The target is a putative thioesterase domain-containing protein from Verrucomicrobiota.

Target sequence: MDLPLKRVEEFLHTRIPLSKAINCQVIEATDKSLKISVPKFANTVMDEGFSDLSGLNLCNLASWAFLQVSLQRLNYKPFTTLSQANYSKKREVDSNSPTISATCSLPPDKEWQQFLRMLSRKARATVTLETVLSDELGDTSKLTCEYDTRDLDPA

Starting minibinder sequence: MRTIRIRPKDPDSLPDLFFFLVLGGIPEFEEAIITRLNDDDDDDTLKYKVEYKYKGKTYTLLREITN

Co-folded model of the target and the binder:
Amino acid sequence: MDLPLKRVEEFLHTRIPLSKAINCQVIEATDKSLKISVPKFANTVMDEGFSDLSGLNLCNLASWAFLQVSLQRLNYKPFTTLSQANYSKKREVDSNSPTISATCSLPPDKEWQQFLRMLSRKARATVTLETVLSDELGDTSKLTCEYDTRDLDPA
Amino acid sequence: MRTIRIRPKDPDSLPDLFFFLVLGGIPEFEEAIITRLNDDDDDDTLKYKVEYKYKGKTYTLLREITN
């Protein structure tokens, strides 16, 4: 269901101090998705628009945060390492959009349950998460992240 | 190369050291693929191959993140 946005945001800012420096806010957090946003002007260089690097970074923050929060809610102590990421841009971020958002969604249930079973049995498993970058006009880019995940406190 | 510092209170909870360091200096790209090269938890170093496409050309570089 819904999670306390301020607590999730504090977790993110504490673990990844750079997320605080770019004014990243958690605007949605449920057991099925996590959405974060940044103000566009805080993430541009003087003469440049919102960079592709910033978009990729925002998507990764959403993916990482979703995975961490979801597993901690299930009483795991997750340690995650990115094993692969694939970023693709559909279009440039609109110049008039005041905020940019990244939304990570729960993978298909079969894949998610298989991941959890393996994590519980072997204390280590791999999962792939998809995050979509959006502006006020819709989706602009996508990031797919594969995480190698360990449970540091298996039962 | 930039290093993300681990907060002393939780040495067992190493966060994924990704993006602000791995792709630093590459501001524009149509696609990017980031692949971890080292197996695992043998050391405190994560090694990545970064492949990106910009204006129809593919570029490759290697990055390391250390604790």

All structures and binding outcomes here are computed predictions, not measurements.

## Step 1: D16→I and E28→K

In the starting binder, our first reference, D16 sits in the helix against target W64, and loop residue E28 grazes target D52. With D16→I and E28→K, predicted affinity comes out ahead, and this becomes the reference.

The new isoleucine meets target I16 and L18, a greasy patch that plausibly suits it better than an acid. K28 forms a salt bridge with target E92 and a hydrogen bond to the target's F50 backbone, though it lies near the like-charged target K89. Either substitution could be responsible.

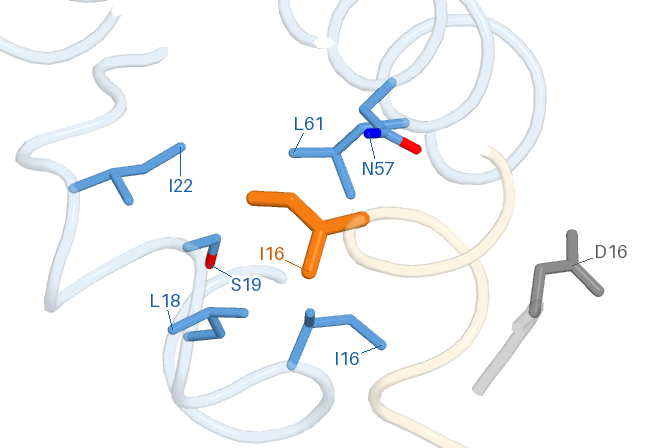
D16→I near target I16, L18 and L61, with the old binder overlaid on the new pose, the old side chain gray, the new one orange and target residues blue. Only one of the repeated predictions is pictured each time, with dashes for its possible hydrogen bonds; the text follows the consensus of the predictions, so the two can differ.

## Step 2: A32→M and I34→N

Both residues lie in the binder's second strand, A32 pairing backbones with target Y87 and I34 with target A85. Each also rests against its partner. The predicted effect of A32→M and I34→N on binding is a large reduction, so the reference stands.

No reliable bound structure emerges. Methionine may crowd the strand pairing, or polar asparagine may weaken it.

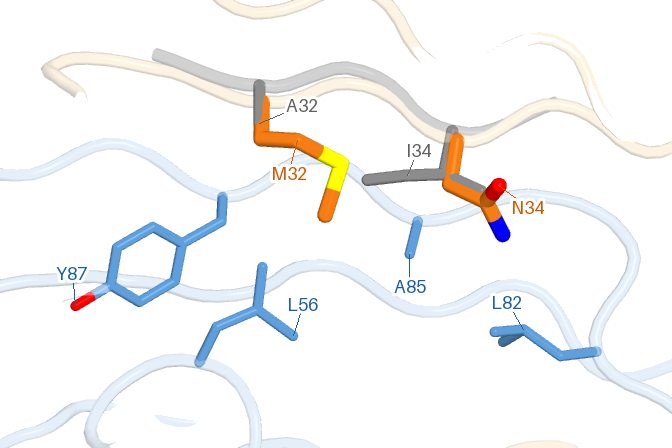
A32→M and I34→N beside target L56, L82, A85 and Y87.

## Step 3: L23→M and F29→Y

Binder L23, in the helix, leans on target L53, while loop residue F29 nestles among target D52, L53, L56 and Y87. The change to M23 and Y29 seems to do nothing for predicted binding and is dropped.

Tyrosine keeps most of the ring's packing but loses target L53 and a backbone hydrogen bond to target D52. Methionine makes only glancing contact, and binder K28 loses its salt bridge. A similar ring appears acceptable at 29.

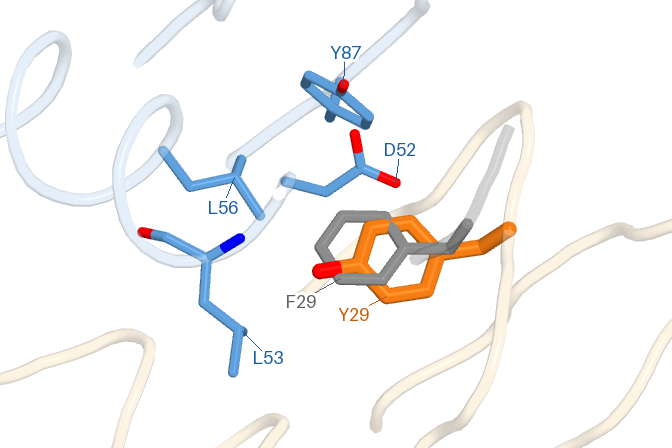
F29→Y among target D52, L53, L56 and Y87.

## Step 4: F19→Y, P27→I and E30→G

From the binder's helix, F19 reaches target L56, N57, N60, L82 and A85. Binder P27 and E30 make backbone hydrogen bonds to target D52 and K89, respectively. The binder with all three substitutions is predicted to underperform the reference badly and is discarded.

It cannot be placed with confidence. Tyrosine might bury a hydroxyl, while losing proline and adding glycine could loosen the loop and strand.

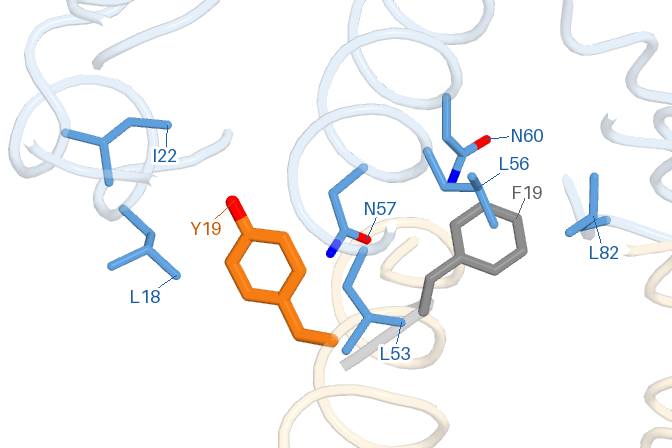
F19→Y, overlaid on the earlier pose, near target L56, N57, N60 and L82.

## Step 5: P15→Y

Binder P15, in the helix, touches target I16 and W64, and its backbone hydrogen-bonds to target N60. The modelled affinity of the P15→Y variant comes out even with the reference, so proline stays.

Tyrosine lies against target W64, T81, L82 and Y147 but gives up proline's other two partners. The gains and losses probably cancel.

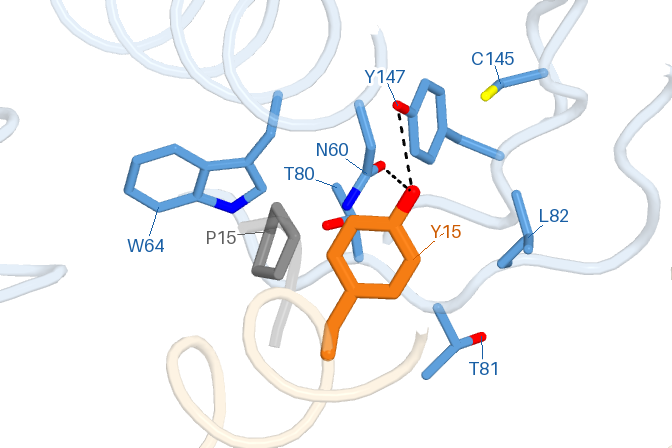
P15→Y near target W64, T81, L82 and Y147, with the old binder overlaid on the new pose.

## Step 6: I26→N and F29→E

In the binder's loop, I26 only brushes target L53, whereas F29 fills the site by target L56 and Y87. The computed effect of I26→N and F29→E is a steep reduction in binding, and neither is kept.

There is no dependable complex to inspect. Glutamate is the likelier culprit, since it would replace aromatic packing with a negative charge beside target D52.

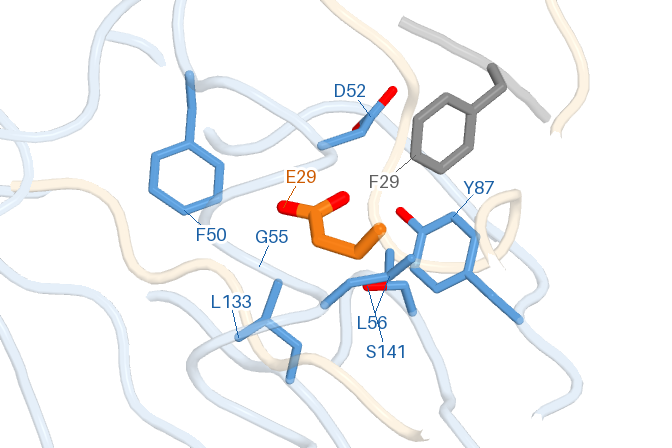
F29→E, overlaid on the earlier pose, near target D52, L56 and Y87.

## Step 7: F19→H, P27→R and T35→L

Binder F19 spans the target's helix and strand, P27 bonds to the backbone of target D52, and strand residue T35 skims target S83 and Q84. The triple change seems to leave predicted binding where it was, and the reference holds.

Histidine packs less widely, keeping target L56 and N60 and hydrogen-bonding to the latter. Arginine retains the backbone bond and adds a salt bridge to target D47, while leucine meets target Q84. These additions may offset the smaller ring.

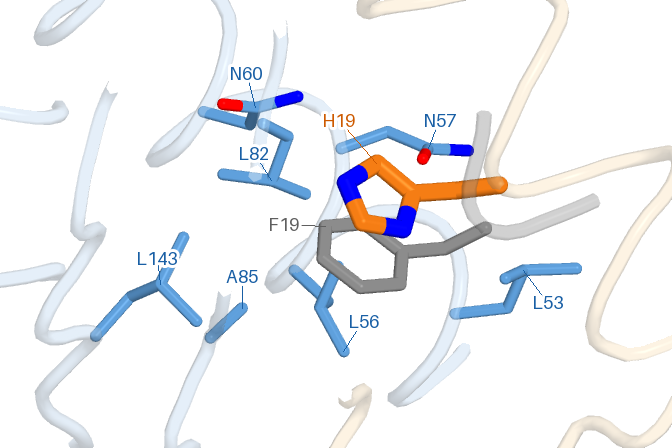
F19→H near target L56, N57, N60 and L82.

## Step 8: I26→W and D41→H

Both are binder loop residues: I26 is at the edge of target L53, and D41 forms salt bridges with target R124 and R150. The binder with I26→W and D41→H is expected to match the reference and is not adopted.

Tryptophan still hardly reaches the target, and histidine finds no lasting partner. The salt bridges may be worth little, as exposed ones often are, or a new hydrogen bond from binder T35 to target Q84 may compensate.

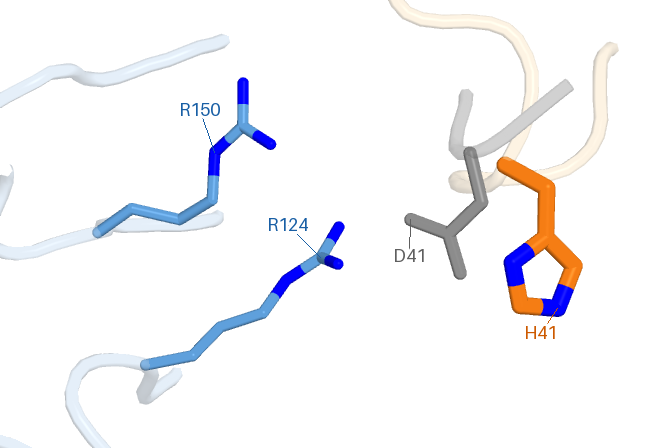
D41→H beside target R124 and R150.

## Step 9: D10→E, L17→D and A32→V

The binder's loop residue D10 has no stable contact, its helix residue L17 touches target L18, and its A32 pairs with target Y87. The variant's predicted affinity comes out even, leaving the reference unchanged.

E10 reaches target R15, D17 loses the leucine's contact, and V32 keeps alanine's interactions. A tie could mean three harmless substitutions or effects that cancel.

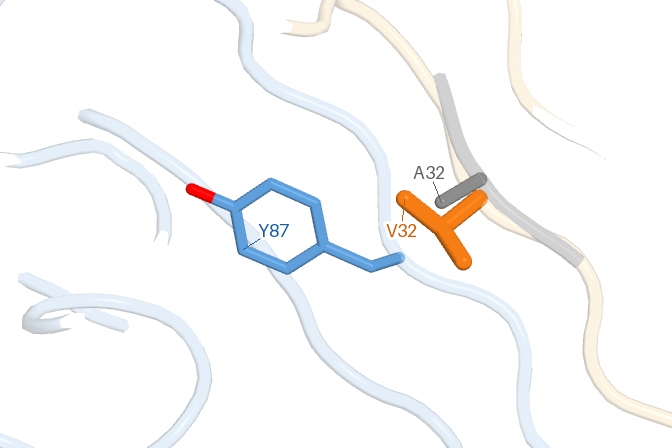
A32→V beside target Y87.

## Step 10: L23→Y and F29→W

Binder L23 and F29 share target L53, with F29 also touching target D52, L56 and Y87. The modelled effect of enlarging them to tyrosine and tryptophan is a severe reduction in binding, so both are dropped.

The variant has no convincing binding position. Since methionine and tyrosine are tolerated here in step 3, the bulkier pair probably exceeds the available room.

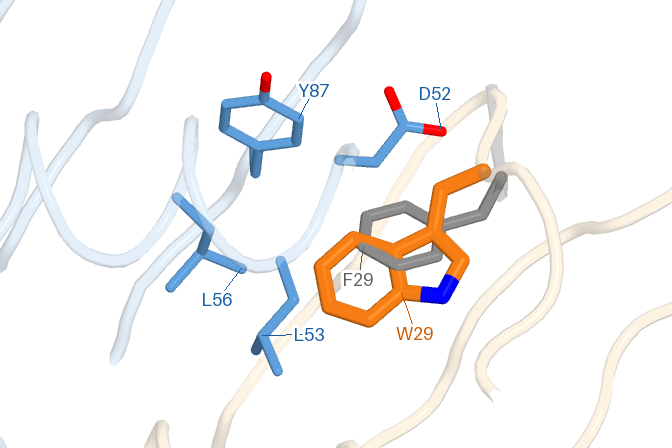
F29→W among target D52, L53, L56 and Y87.

## Step 11: L23→Y, F29→D and A32→L

Between them, binder L23, F29 and A32 cover target L53, L56 and Y87. Changing them to tyrosine, aspartate and leucine seems to hurt predicted binding greatly, and the reference remains.

Again the complex is too uncertain to read. The variant shares an acid at 29 with step 6 and tyrosine at 23 with step 10, so both are suspects, and leucine's role is unknown.

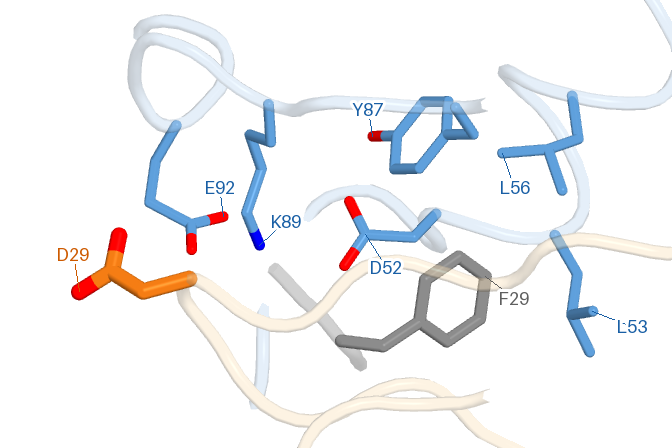
F29→D, overlaid on the earlier pose, near target D52, L53, L56 and Y87.

## Step 12: S13→E and I34→V

Early in the binder's helix, S13 just reaches target I16. Binder I34 pairs with and rests on target A85. The binder with S13→E and I34→V is predicted to outbind the reference and replaces it.

Glutamate lies along target I16, P17 and L18 and hydrogen-bonds to the backbone of the last. Valine preserves strand pairing but loses the packing on target A85. The glutamate's longer reach is an appealing explanation, though it is not tested alone.

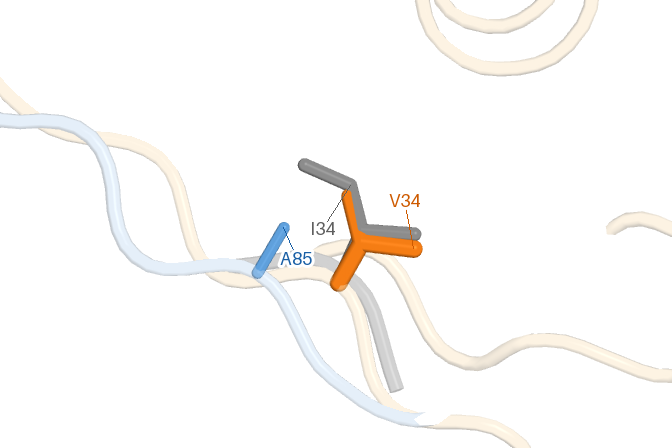
I34→V beside target A85.

## Step 13: A32→V

Binder A32 holds target Y87 through both backbone pairing and packing. The computed affinity of the A32→V variant comes out ahead, making it the new reference.

Valine keeps both interactions and also touches target L56. This gain belongs to one substitution, probably because a small branched side chain suits a strand and fills a gap. In step 9, its companions or the earlier background may have masked the benefit.

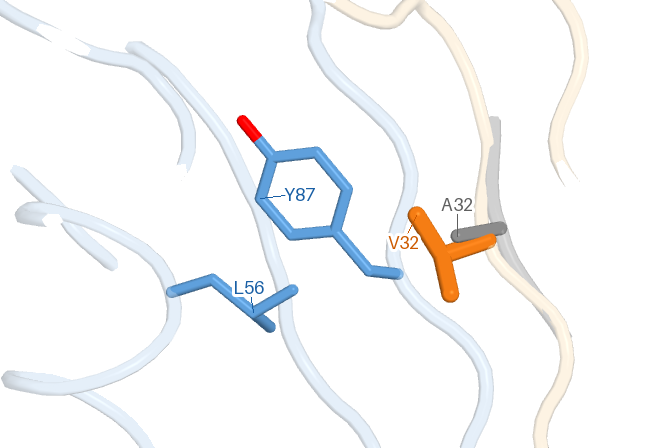
A32→V beside target L56 and Y87.

## Step 14: F19→M and V32→W

Binder F19 now contacts target L56, N60, A85 and L143, while V32 sits against target L56 and Y87. The predicted effect of F19→M and V32→W is a large reduction in binding, and neither carries forward.

Methionine touches only target N57, whereas tryptophan retains valine's partners. Binder P27 also loses its backbone bond to target D52. Lost ring packing at 19 may be the cause, but tryptophan's bulk could also shift the binder.

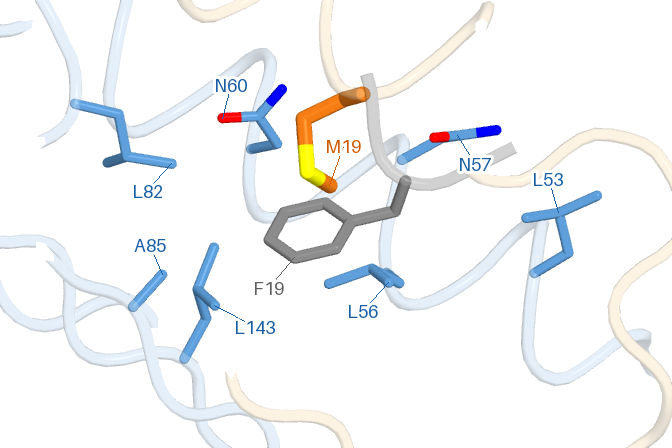
F19→M near target L56, N57, N60, A85 and L143.

## Step 15: P15→W, V34→L and Y48→F

Binder P15 rests on target I16 and W64, and V34 makes backbone bonds to target Q84 and A85. Y48, in the binder's third strand, hydrogen-bonds to the backbone of target L82. The combined change seems to hurt modelled binding and is set aside.

Tryptophan shifts contact to target T80, T81 and L82, leucine loses the bond to target Q84, and phenylalanine lacks the hydroxyl for tyrosine's bond. Binder F18 and F19 also lose packing, so the cost may be spread out.

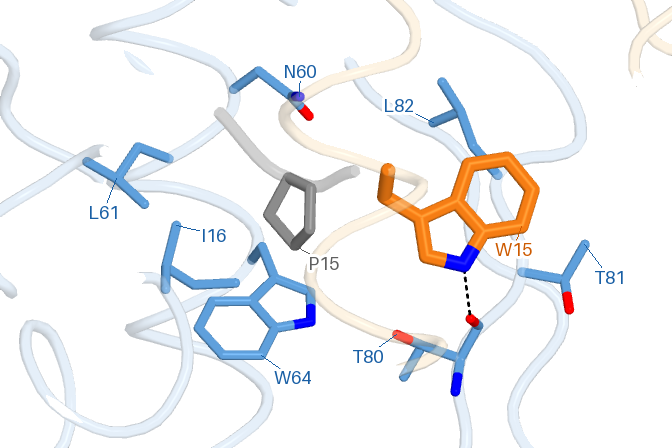
P15→W near target N60, W64, T80, T81 and L82.

## Step 16: P15→G and I33→N

Binder P15 still touches target I16 and W64, while strand residue I33 lightly contacts target Q84, A85 and N86. The binder with P15→G and I33→N is predicted to match the reference, which stays.

Glycine loses the packing but keeps the backbone bond to target N60, and asparagine hydrogen-bonds to target N86. Proline's ring appears dispensable, at least in this pairing.

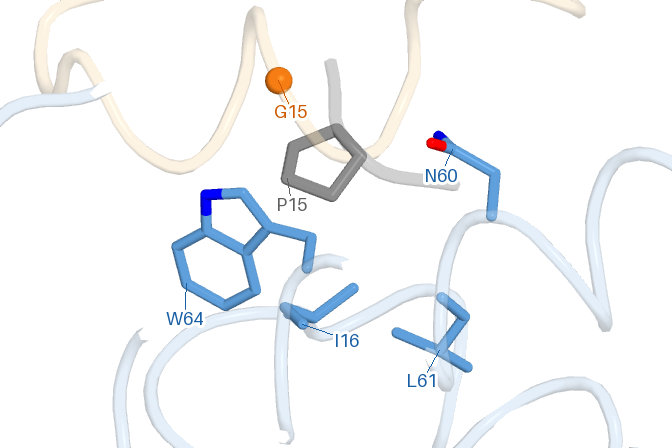
P15→G near target I16, N60, L61 and W64.

## Step 17: I16→H and V34→Q

The binder's I16 is tucked among target I16, L18, S19 and L61, and its V34 bonds to target Q84 and A85. The expected effect of I16→H and V34→Q on binding is a sharp reduction, so both are discarded.

No trustworthy arrangement is found. Both substitutions put polar groups where hydrocarbon sat, and burying those without partners would be costly.

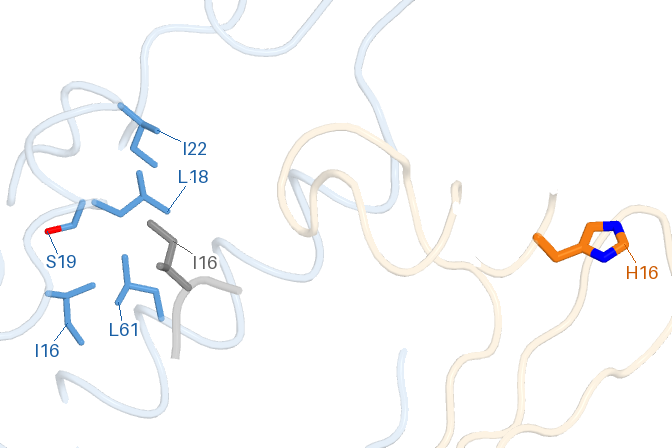
Binder I16→H, overlaid on the earlier pose, among target I16, L18, I22 and L61.

## Step 18: E30→D and V34→I

Along the binder's second strand, E30 pairs with target K89, and V34 bonds to target Q84 and A85. With E30→D and V34→I, predicted affinity comes out behind, and the reference is retained.

Aspartate gains a salt bridge to target K89, but isoleucine lacks the bond to target Q84, and binder F19 loses target L143. The contacts do not settle the cause, though a preference for valine at 34 would fit steps 12 and 15.

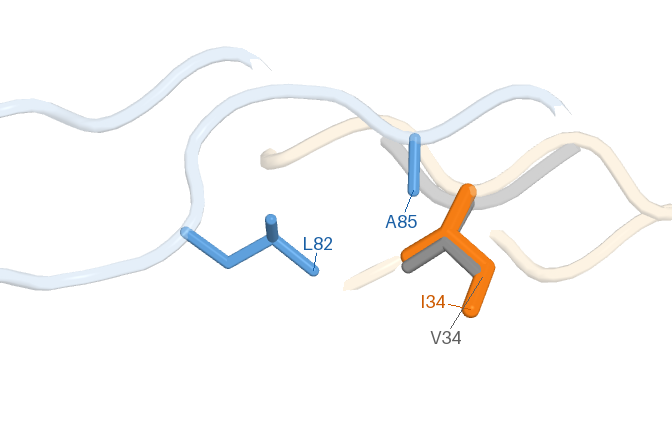
V34→I beside target L82 and A85.

## Step 19: R7→K, F20→S and D40→P

Binder loop residues R7 and D40 have no persistent target partners, and F20, in the helix, lies on target L53. The change to K7, S20 and P40 seems to help predicted binding, and all three are kept.

Serine hydrogen-bonds to target N57, proline's backbone bonds to target R124, and lysine remains unengaged. A small polar residue may suit the asparagine's surroundings, and proline may steady the loop, but their contributions cannot be separated.

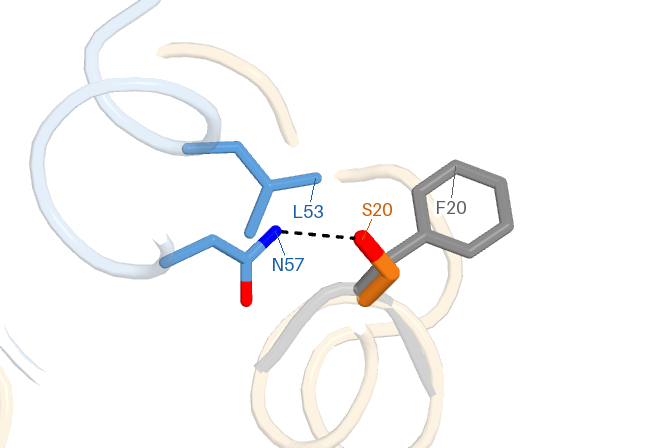
F20→S beside target L53 and N57.

## What this target wants from a binder

The best design is the one from step 19, predicted to bind far better than the start and with a confidently modelled interface. It carries R7→K, S13→E, D16→I, F20→S, E28→K, A32→V, I34→V and D40→P.

Final sequence: MRTIRIKPKDPDELPILFFSLVLGGIPKFEEVIVTRLNDPDDDDTLKYKVEYKYKGKTYTLLREITN

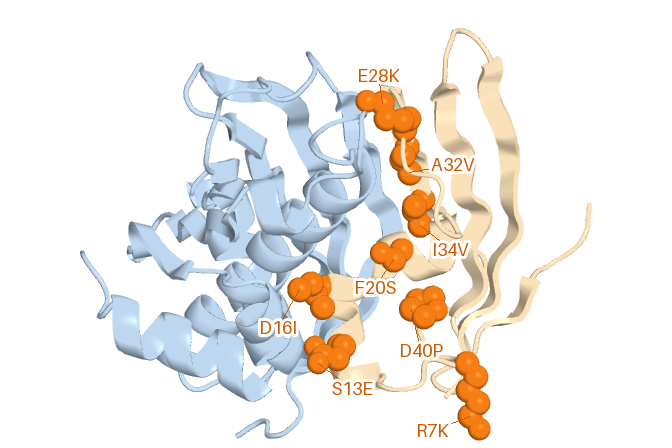
The final complex, with the target pale blue, the binder pale orange and side chains that differ from the start as orange spheres.

The predictions favor a binder strand whose positions 30, 32, 34 and 36 pair with target K89, Y87, A85 and S83. Valine suits 32, the only gain traced to a single substitution, and appears to suit 34. Variants with larger residues at 32 or polar ones at 34 fare much worse, though always alongside other substitutions.

Beside that strand, they favor a hydrophobic core: isoleucine at binder position 16 for the patch around target L18, phenylalanine at 19 against target L56 and N60, and a phenylalanine-sized ring at 29 by target L56 and Y87. Around it, binder E13, S20 and Y48 supply hydrogen bonds, while positions 15 and 41 tolerate some change.

The combinations to avoid, on these predictions, include an acid at binder position 29, larger rings at 23 and 29 together, and polar residues at 16 and 34 together. An added salt bridge is no guarantee of better predicted binding, and snug packing with intact strand pairing looks like the safer priority.